# Minibinder variants against a Helicobacter YCII-related domain-containing protein

Target sequence: MANLFIIEVNYTASLEVIDSIVGEHRAYLAKGYEQGFLLASGPRNPKTGGIIIGRFPSLESVQEFTKNDPYNLKNAATYNIIEFSPVLHNEAINGFCGK

Starting binder sequence: MRYLSAEEAKRLFKRLGKIVERAMMEISDEDYYADVFLLQLVIIGGLYSSLSEEELNEKAEEIFERIRRLKRKYPEYRGFFEELEALA

Here is the predicted structure of the unmutated complex.
């Protein structure tokens, strides 16, 4: 059924440029949390990019999601997409993983 | 579709996004859900980006092109897509 996706966001612009876009990026992500398809996201350490974790109906939907991310629209990031099956997961996220 | 000011485009995307979000809550068909999900991603991308007025109009064209394609693909849901088209 629905697998989980890890989206690695790799900054291709300076942190100054990233900081100028981050508000829009987070507003875009907020809709994903509101609509229930995002689980967690945040900057990596070191801050060379970020991670977004979510559930999507298909790889095509993940690709469309990243295509419309403000960082991508401003040519400030590239993305690596990793799909996995959460055969083991904490019971706190049973509803997200969809049994 | 006529040319929109930036403010008009953002208002349109907000209205479309709310309608599509509500509809998605009722969809059980996997293929239909995935297609409507893609439409919603384009809408919220346009809504939450600082695009120029020209870019917002290009996004609006993409959104309505997808709506028209979905209306043809899913004649059983024609009324929903006509509702969306009426907002243009």
């Amino acid at each position: 059924m629905a697998n989980l996706f890890i989206i690695e966001v790799n900054y291709t612009a300076s942190l100054e440029v990233i900081d100028s876009i981050v508000g829009e990026h987070r507003a875009y992500l907020a809709k994903g949390y509101e609509q229930g398809f995002l689980l967690a996201s945040g900057p990596r350490n070191p801050k060379t990019g970020g991670i977004i974790i979510g559930r999507f109906p298909s790889l095509e939907s993940v690709q469309e999601f990243t295509k419309n991310d403000p960082y991508n629209l401003k040519n400030a990031a590239t993305y690596n997409i990793i799909e996995f099956s959460p055969v083991l997961h904490n019971e706190a996220i049973n509803g997200f993983c969809g049994k | 579709m006529r040319y929109l000011s930036a403010e008009e485009a953002k208002r349109l995307f907000k209205r479309l996004g709310k309608i599509v979000e509500r509809a998605m809550m009722e969809i059980s068909d996997e293929d239909y859900y995935a297609d409507v999900f893609l439409l919603q991603l384009v809408i919220i991308g346009g809504l939450y980006s600082s695009l120029s007025e020209e870019e917002l109009n290009e996004k609006a064209e993409e959104i309505f092109e997808r709506i028209r394609r979905l209306k043809r693909k899913y004649p059983e849901y024609r009324g929903f897509f006509e509702e969306l088209e009426a907002l243009a």

All structures and binding outcomes here are computed predictions, not measurements.

## 1. Ala34 to Glu, Leu51 to Val and Glu62 to Met

With these mutations, predicted binding stays about where it is. On the binder's second helix, Glu34 keeps alanine's contact with target Pro57 and adds a hydrogen bond to target Ser58, but sits near the like-charged target Glu60. Met62, on the third helix, removes a repulsion with target Glu64, while loop residue Val51 gives up a faint contact with target Leu73. The binder's Arg66 also loses its salt bridge to target Glu64. Gains and losses may cancel, and the starting design remains the parent sequence.

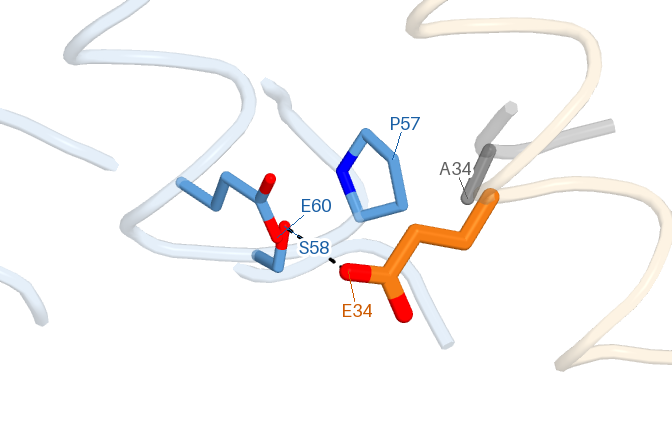
Ala34 to Glu beside target Pro57, Ser58 and Glu60, with the old side chain in gray, the new one in orange and target residues in blue. Each close-up shows one of several predicted models, with close polar atoms joined by dashes; some don't hold up in repeat predictions, and the text doesn't count them.

## 2. Glu21 to Asn

If Glu21 becomes Asn, the predicted verdict for binding is impairment. This first-helix residue still touches target Gln35 and no longer puts a negative charge near target Glu34, which looks favorable. Farther away, however, binder Tyr48 loses target Ala27, and the backbone hydrogen bond between binder Ser50 and target Glu24 disappears. The local contacts do not explain the decline, and the mutation is dropped.

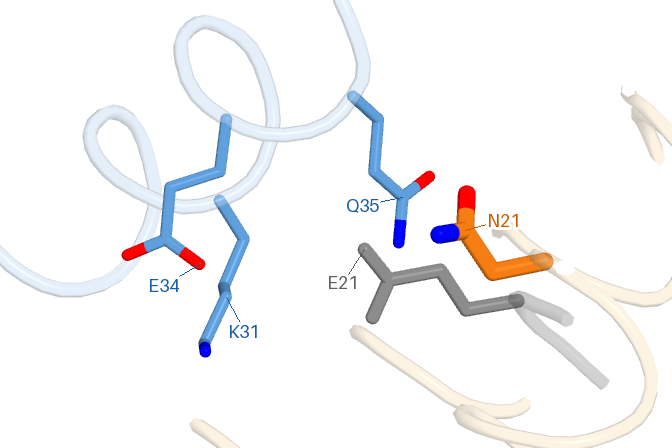
Glu21 to Asn, with target Lys31, Glu34 and Gln35.

## 3. Gly45 to Thr, Tyr48 to His and Arg66 to Lys

These mutations probably leave the binder holding the target less tightly, as modelled, and the complex can no longer be placed reliably. In the parent sequence, Gly45 grazes target Tyr28, Asn68 and Leu73, Tyr48 lies against target Ala27, Tyr28 and Lys31, and Arg66 pairs with target Glu64. Threonine may crowd the site and histidine may cover less of the target helix, but their effects cannot be separated from that of the lysine. None is kept.

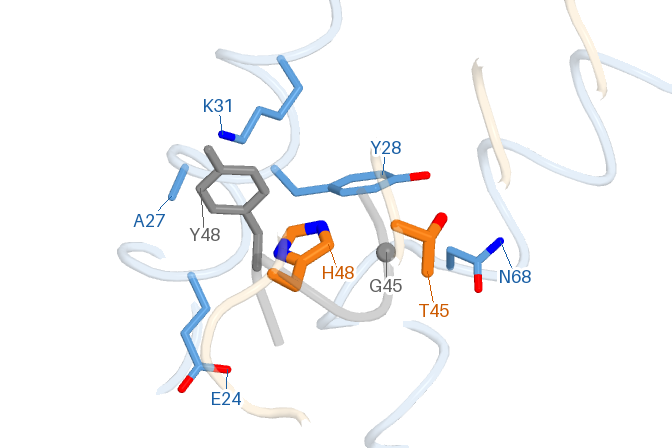
Tyr48 to His and Gly45 to Thr, with target Glu24, Ala27, Tyr28, Lys31 and Asn68.

## 4. Phe37 to Met

With Phe37 changed to Met, predicted binding falls sharply, and no dependable binding geometry emerges. The binder's Phe37, on the second helix, normally nestles among the target's own Phe37, Phe56, Pro57 and Ser61. Methionine is hydrophobic too, so the loss suggests that this patch needs the broad, rigid face of a ring. The parent sequence is unchanged.

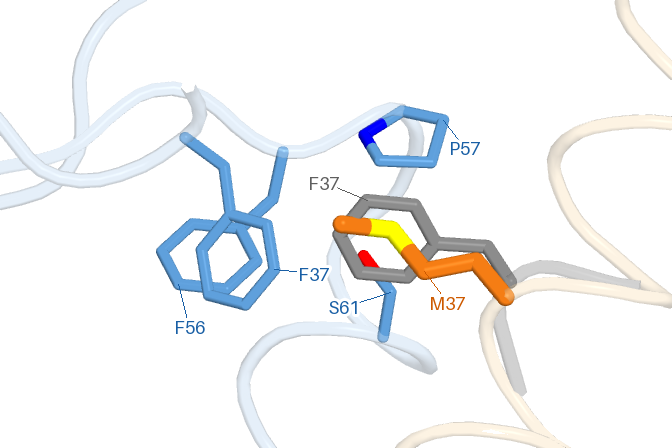
Binder Phe37 to Met, with target Phe37, Phe56, Pro57 and Ser61.

## 5. Leu38 to Asp

If Leu38 is replaced by Asp, the prediction is a large improvement in binding. Leucine, on the second helix, rests against target Glu60, Ser61 and Glu64. Aspartate stays in touch with Ser61 and Glu64, leaves Glu60, and forms a hydrogen bond to Ser61. Binder Ser49 also gains contact with target Pro70. An acid is a surprising fit among glutamates, so the new hydrogen bond or the removal of leucine's branched bulk may outweigh the charge. This variant becomes the parent sequence.

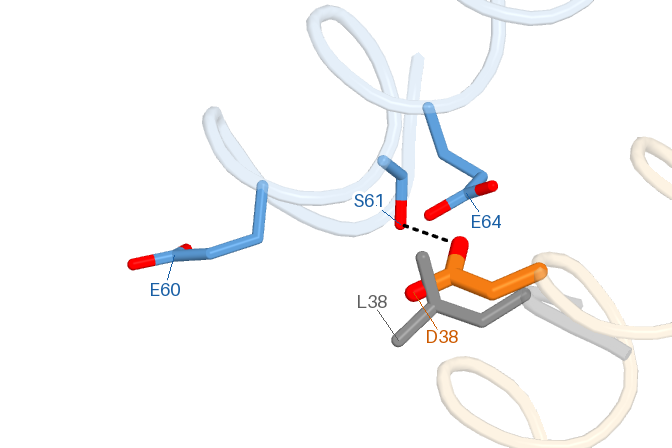
Leu38 to Asp, with target Glu60, Ser61 and Glu64.

## 6. Val42 to Met

Val42 to Met is expected to leave the binder gripping the target less tightly. Both side chains reach from the second helix to target Glu64 and Asn68, so the extra length finds no new partner. Meanwhile, the backbone hydrogen bond between binder Ser50 and target Lys74 is lost. The longer residue may nudge the binder out of position, and Val42 stays.

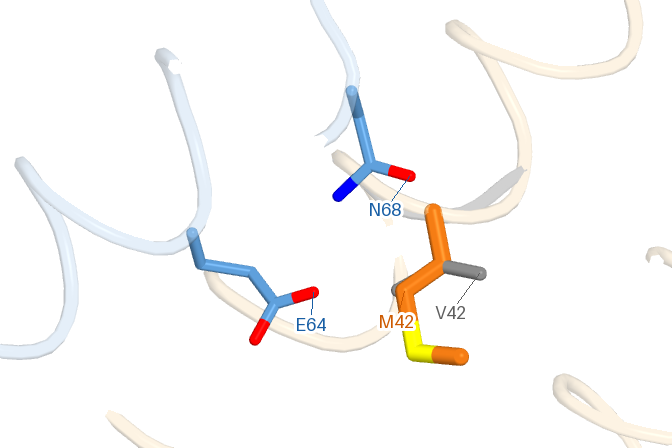
Val42 to Met, with target Glu64 and Asn68.

## 7. Val42 to Lys

With Lys in place of Val42, computed binding drops steeply, and the binder's placement becomes uncertain. A positive charge might seem suited to target Glu64, but target Lys67 is also nearby. As with methionine, a long, flexible chain seems a poor substitute for compact valine against Glu64 and Asn68. The mutation is discarded.

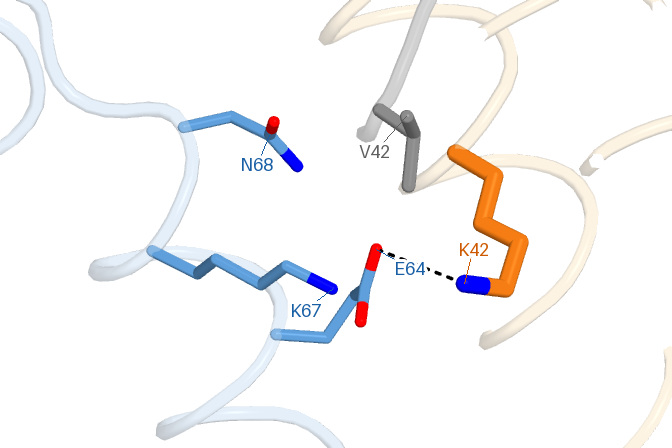
Val42 to Lys, with target Glu64, Lys67 and Asn68.

## 8. Tyr48 to His, Ser49 to Lys and Glu62 to Tyr

If these mutations are introduced, the predicted verdict is severe impairment, with no trustworthy model of the complex. They alter the binder's ring against target Ala27, Tyr28 and Lys31, its loop contact with target Pro70, and the acid that now forms a salt bridge with target Lys67. His48 is shared with variant 3, which makes it a suspect, though neither variant isolates it. The parent sequence stands.

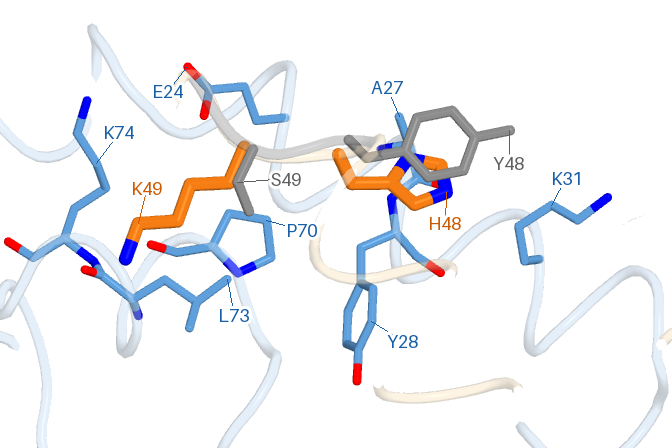
Tyr48 to His and Ser49 to Lys, laid onto the parent sequence's bound position, with target Glu24, Ala27, Tyr28, Lys31, Pro70, Leu73 and Lys74.

## 9. Gln40 to Asn

Gln40 to Asn probably leaves modelled binding about as tight as before. On the second helix, glutamine only brushes target Gln35, whereas the shorter amide hydrogen-bonds to it. Binder Leu41 gains contact with target Phe37, but binder Ile44 and Ser49 lose target Lys31 and Pro70, respectively. The exchange appears even, and Gln40 is retained.

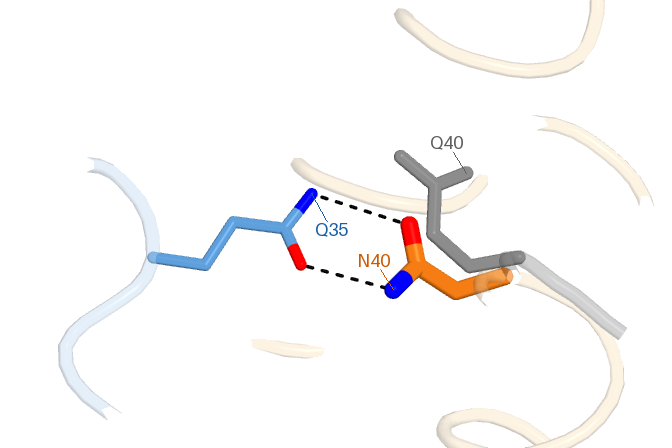
Gln40 to Asn, with target Gln35.

## 10. Tyr48 to Phe

When Tyr48 becomes Phe, predicted binding goes far down, and the binder no longer settles convincingly on the target. Only the hydroxyl is removed from the ring that meets target Ala27, Tyr28 and Lys31. That group evidently matters in the prediction, although the contacts show no hydrogen bond to the target that would explain why. Tyrosine stays.

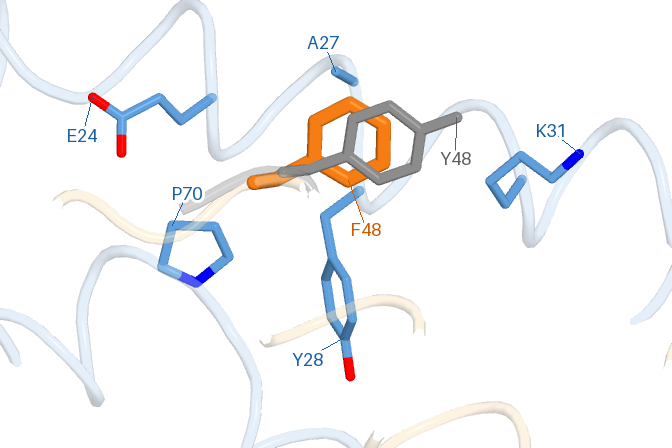
Tyr48 to Phe, laid onto the parent sequence's bound position, with target Glu24, Ala27, Tyr28, Lys31 and Pro70.

## 11. Glu21 to Asp, Asp38 to Met and Arg72 to Glu

If these mutations are made together, the computed verdict for binding is improvement. In the current parent sequence, Glu21 forms a salt bridge with target Lys31, and Asp21 keeps it while shedding the repulsion with target Glu34. Met38 gives up the hydrogen bond to target Ser61 but lies along Glu60, Ser61 and Glu64 without opposing their charge. Position 72, on the third helix, makes no lasting target contact either way.

Less repulsion is a plausible cause, though no single mutation can take the credit. Position 38 apparently does not require an acid or a hydrogen bond. All three mutations pass into the new parent sequence.

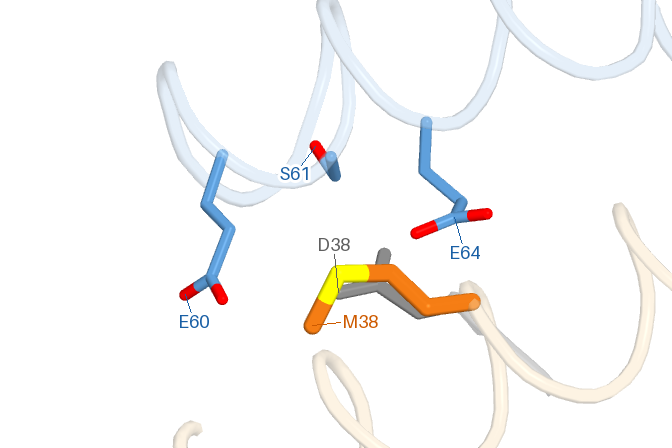
Asp38 to Met, with target Glu60, Ser61 and Glu64.

## 12. Ile44 to Thr

Ile44 to Thr is predicted to leave the binder holding on far less tightly, without a well-defined bound position. Isoleucine, on the second helix, sits against target Tyr28 and Lys31. Threonine is also beta-branched but is smaller and polar, so it probably offers too little hydrophobic surface to the tyrosine ring and lysine chain. It is not adopted.

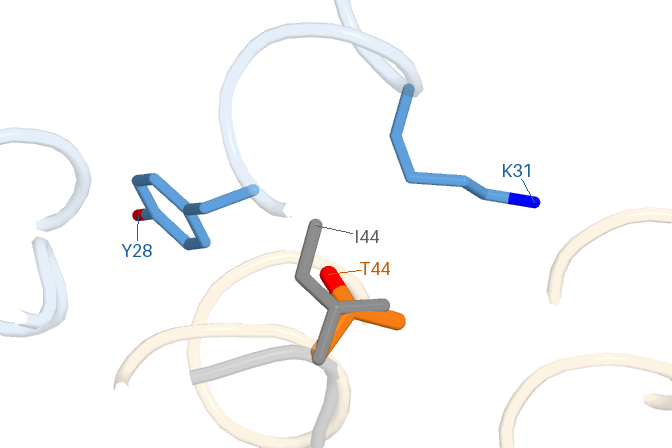
Ile44 to Thr, laid onto the parent sequence's bound position, with target Tyr28 and Lys31.

## 13. Phe37 to Lys

With Phe37 changed to Lys, expected binding plummets, and the modelled arrangement is again unreliable. The mutation would put a charge into the largely nonpolar patch of target Phe37, Phe56, Pro57 and Ser61. Since uncharged methionine also fares badly, loss of the ring is the likelier common cause. The binder keeps Phe37.

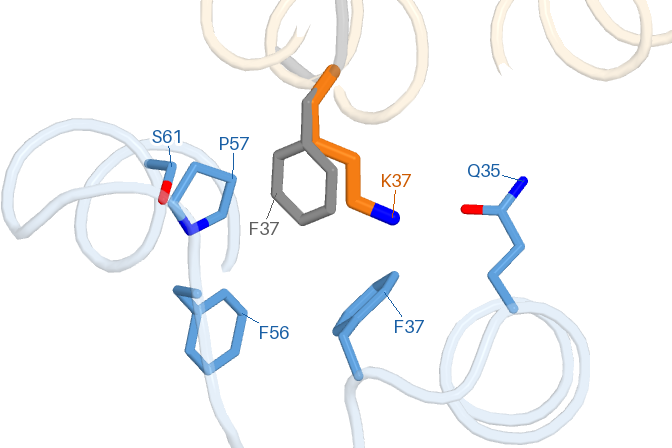
Binder Phe37 to Lys, laid onto the parent sequence's bound position, with target Gln35, Phe37, Phe56, Pro57 and Ser61.

## 14. Asp21 to Pro

If Asp21 is swapped for Pro, the prediction is a major impairment of binding. The salt bridge to target Lys31 gives way to a glancing contact with target Gln35, and binder Ser50 loses a hydrogen bond to target Lys74. Proline may also distort the first helix. Together with the asparagine result, this suggests that an acid suits the position, and Asp21 remains.

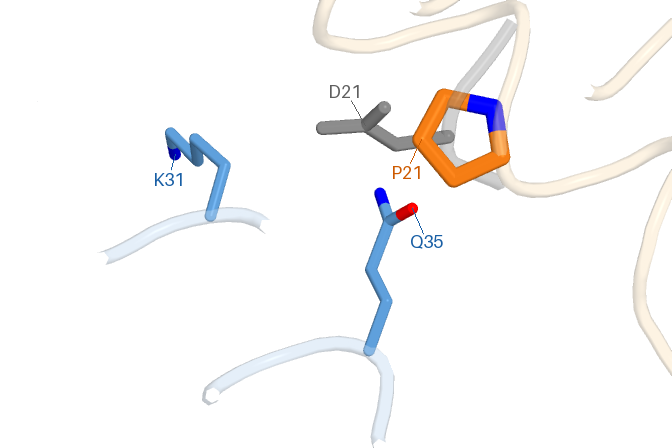
Asp21 to Pro, with target Lys31 and Gln35.

## 15. Val42 to Met

In the current parent sequence, Val42 to Met likely leaves the binder bound much less tightly, by prediction. Valine's contact with target Glu64 fades to a light touch. Some contacts appear elsewhere, including binder Leu41 with target Phe37, but binder Tyr48 and Ser49 lose target Ala27 and Pro70, and the backbone hydrogen bond between binder Ser50 and target Glu24 breaks. As in variant 6, extra length seems to unsettle the loop beyond the second helix. Valine is kept.

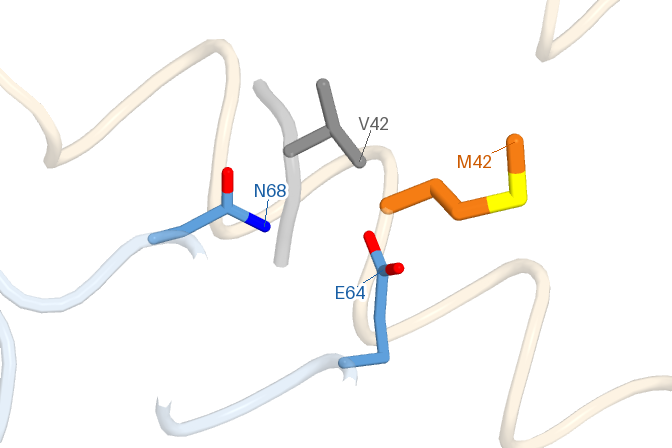
Val42 to Met, with target Glu64 and Asn68.

## 16. Leu41 to Ser

With Leu41 changed to Ser, predicted binding goes up. Leucine, on the second helix, touches target Glu64 and Phe65. Serine keeps only Glu64, and the binder's Phe37, a helical turn away, now reaches Phe65. The smaller side chain may let that ring seat more fully. The mutation is carried forward.

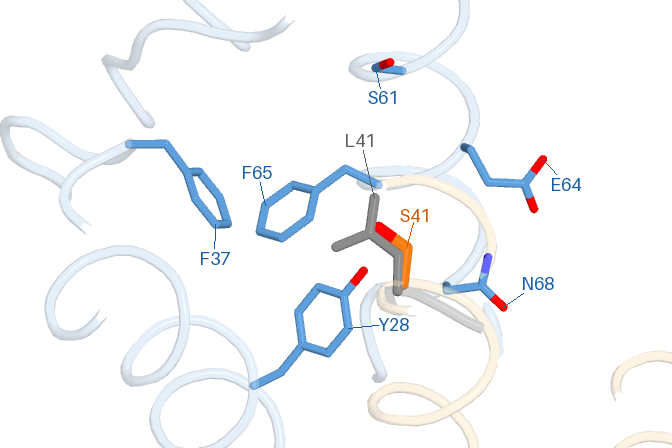
Leu41 to Ser, with target Tyr28, Phe37, Ser61, Glu64, Phe65 and Asn68.

## The resulting design

Variant 16 is the best overall, with a confidently modelled interface and far better predicted binding than the start. Its net mutations are Glu21 to Asp, Leu38 to Met, Leu41 to Ser and Arg72 to Glu.

Final binder sequence: MRYLSAEEAKRLFKRLGKIVDRAMMEISDEDYYADVFMLQSVIIGGLYSSLSEEELNEKAEEIFERIRRLKEKYPEYRGFFEELEALA

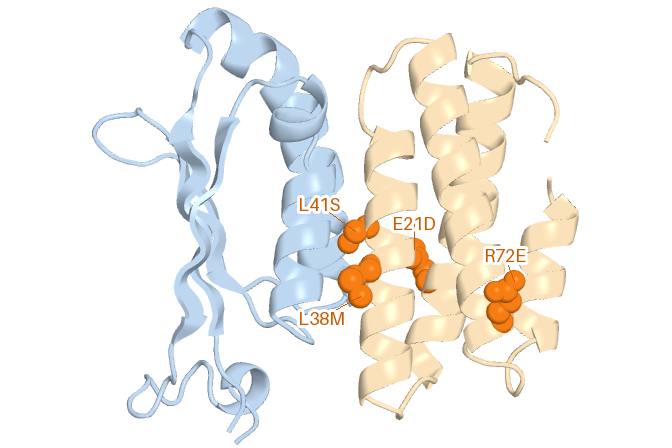
The whole final complex, with the target in pale blue, the binder in pale orange and side chains that differ from the start as orange spheres.

## What the target wants from a binder

The predictions favor an interface carried by the binder's second helix. They call for phenylalanine at 37 against target Phe37, Phe56, Pro57 and Phe65, hydrophobic isoleucine at 44 against target Tyr28 and Lys31, and tyrosine, hydroxyl included, at 48 against target Ala27 and Tyr28. Along the target helix bearing Glu64, they favor small side chains at 41 and 42, serine and valine, while designs with aspartate or methionine at 38 outperform those with leucine.

At the edges, the favored design has an acid at binder position 21 facing target Lys31, and Ser50 hydrogen-bonded to target Glu24 and Lys74. The changes the predictions warn against are removing the ring at 37, using a smaller polar residue at 44, replacing the tyrosine at 48, lengthening the side chain at 42, and putting asparagine or proline at 21.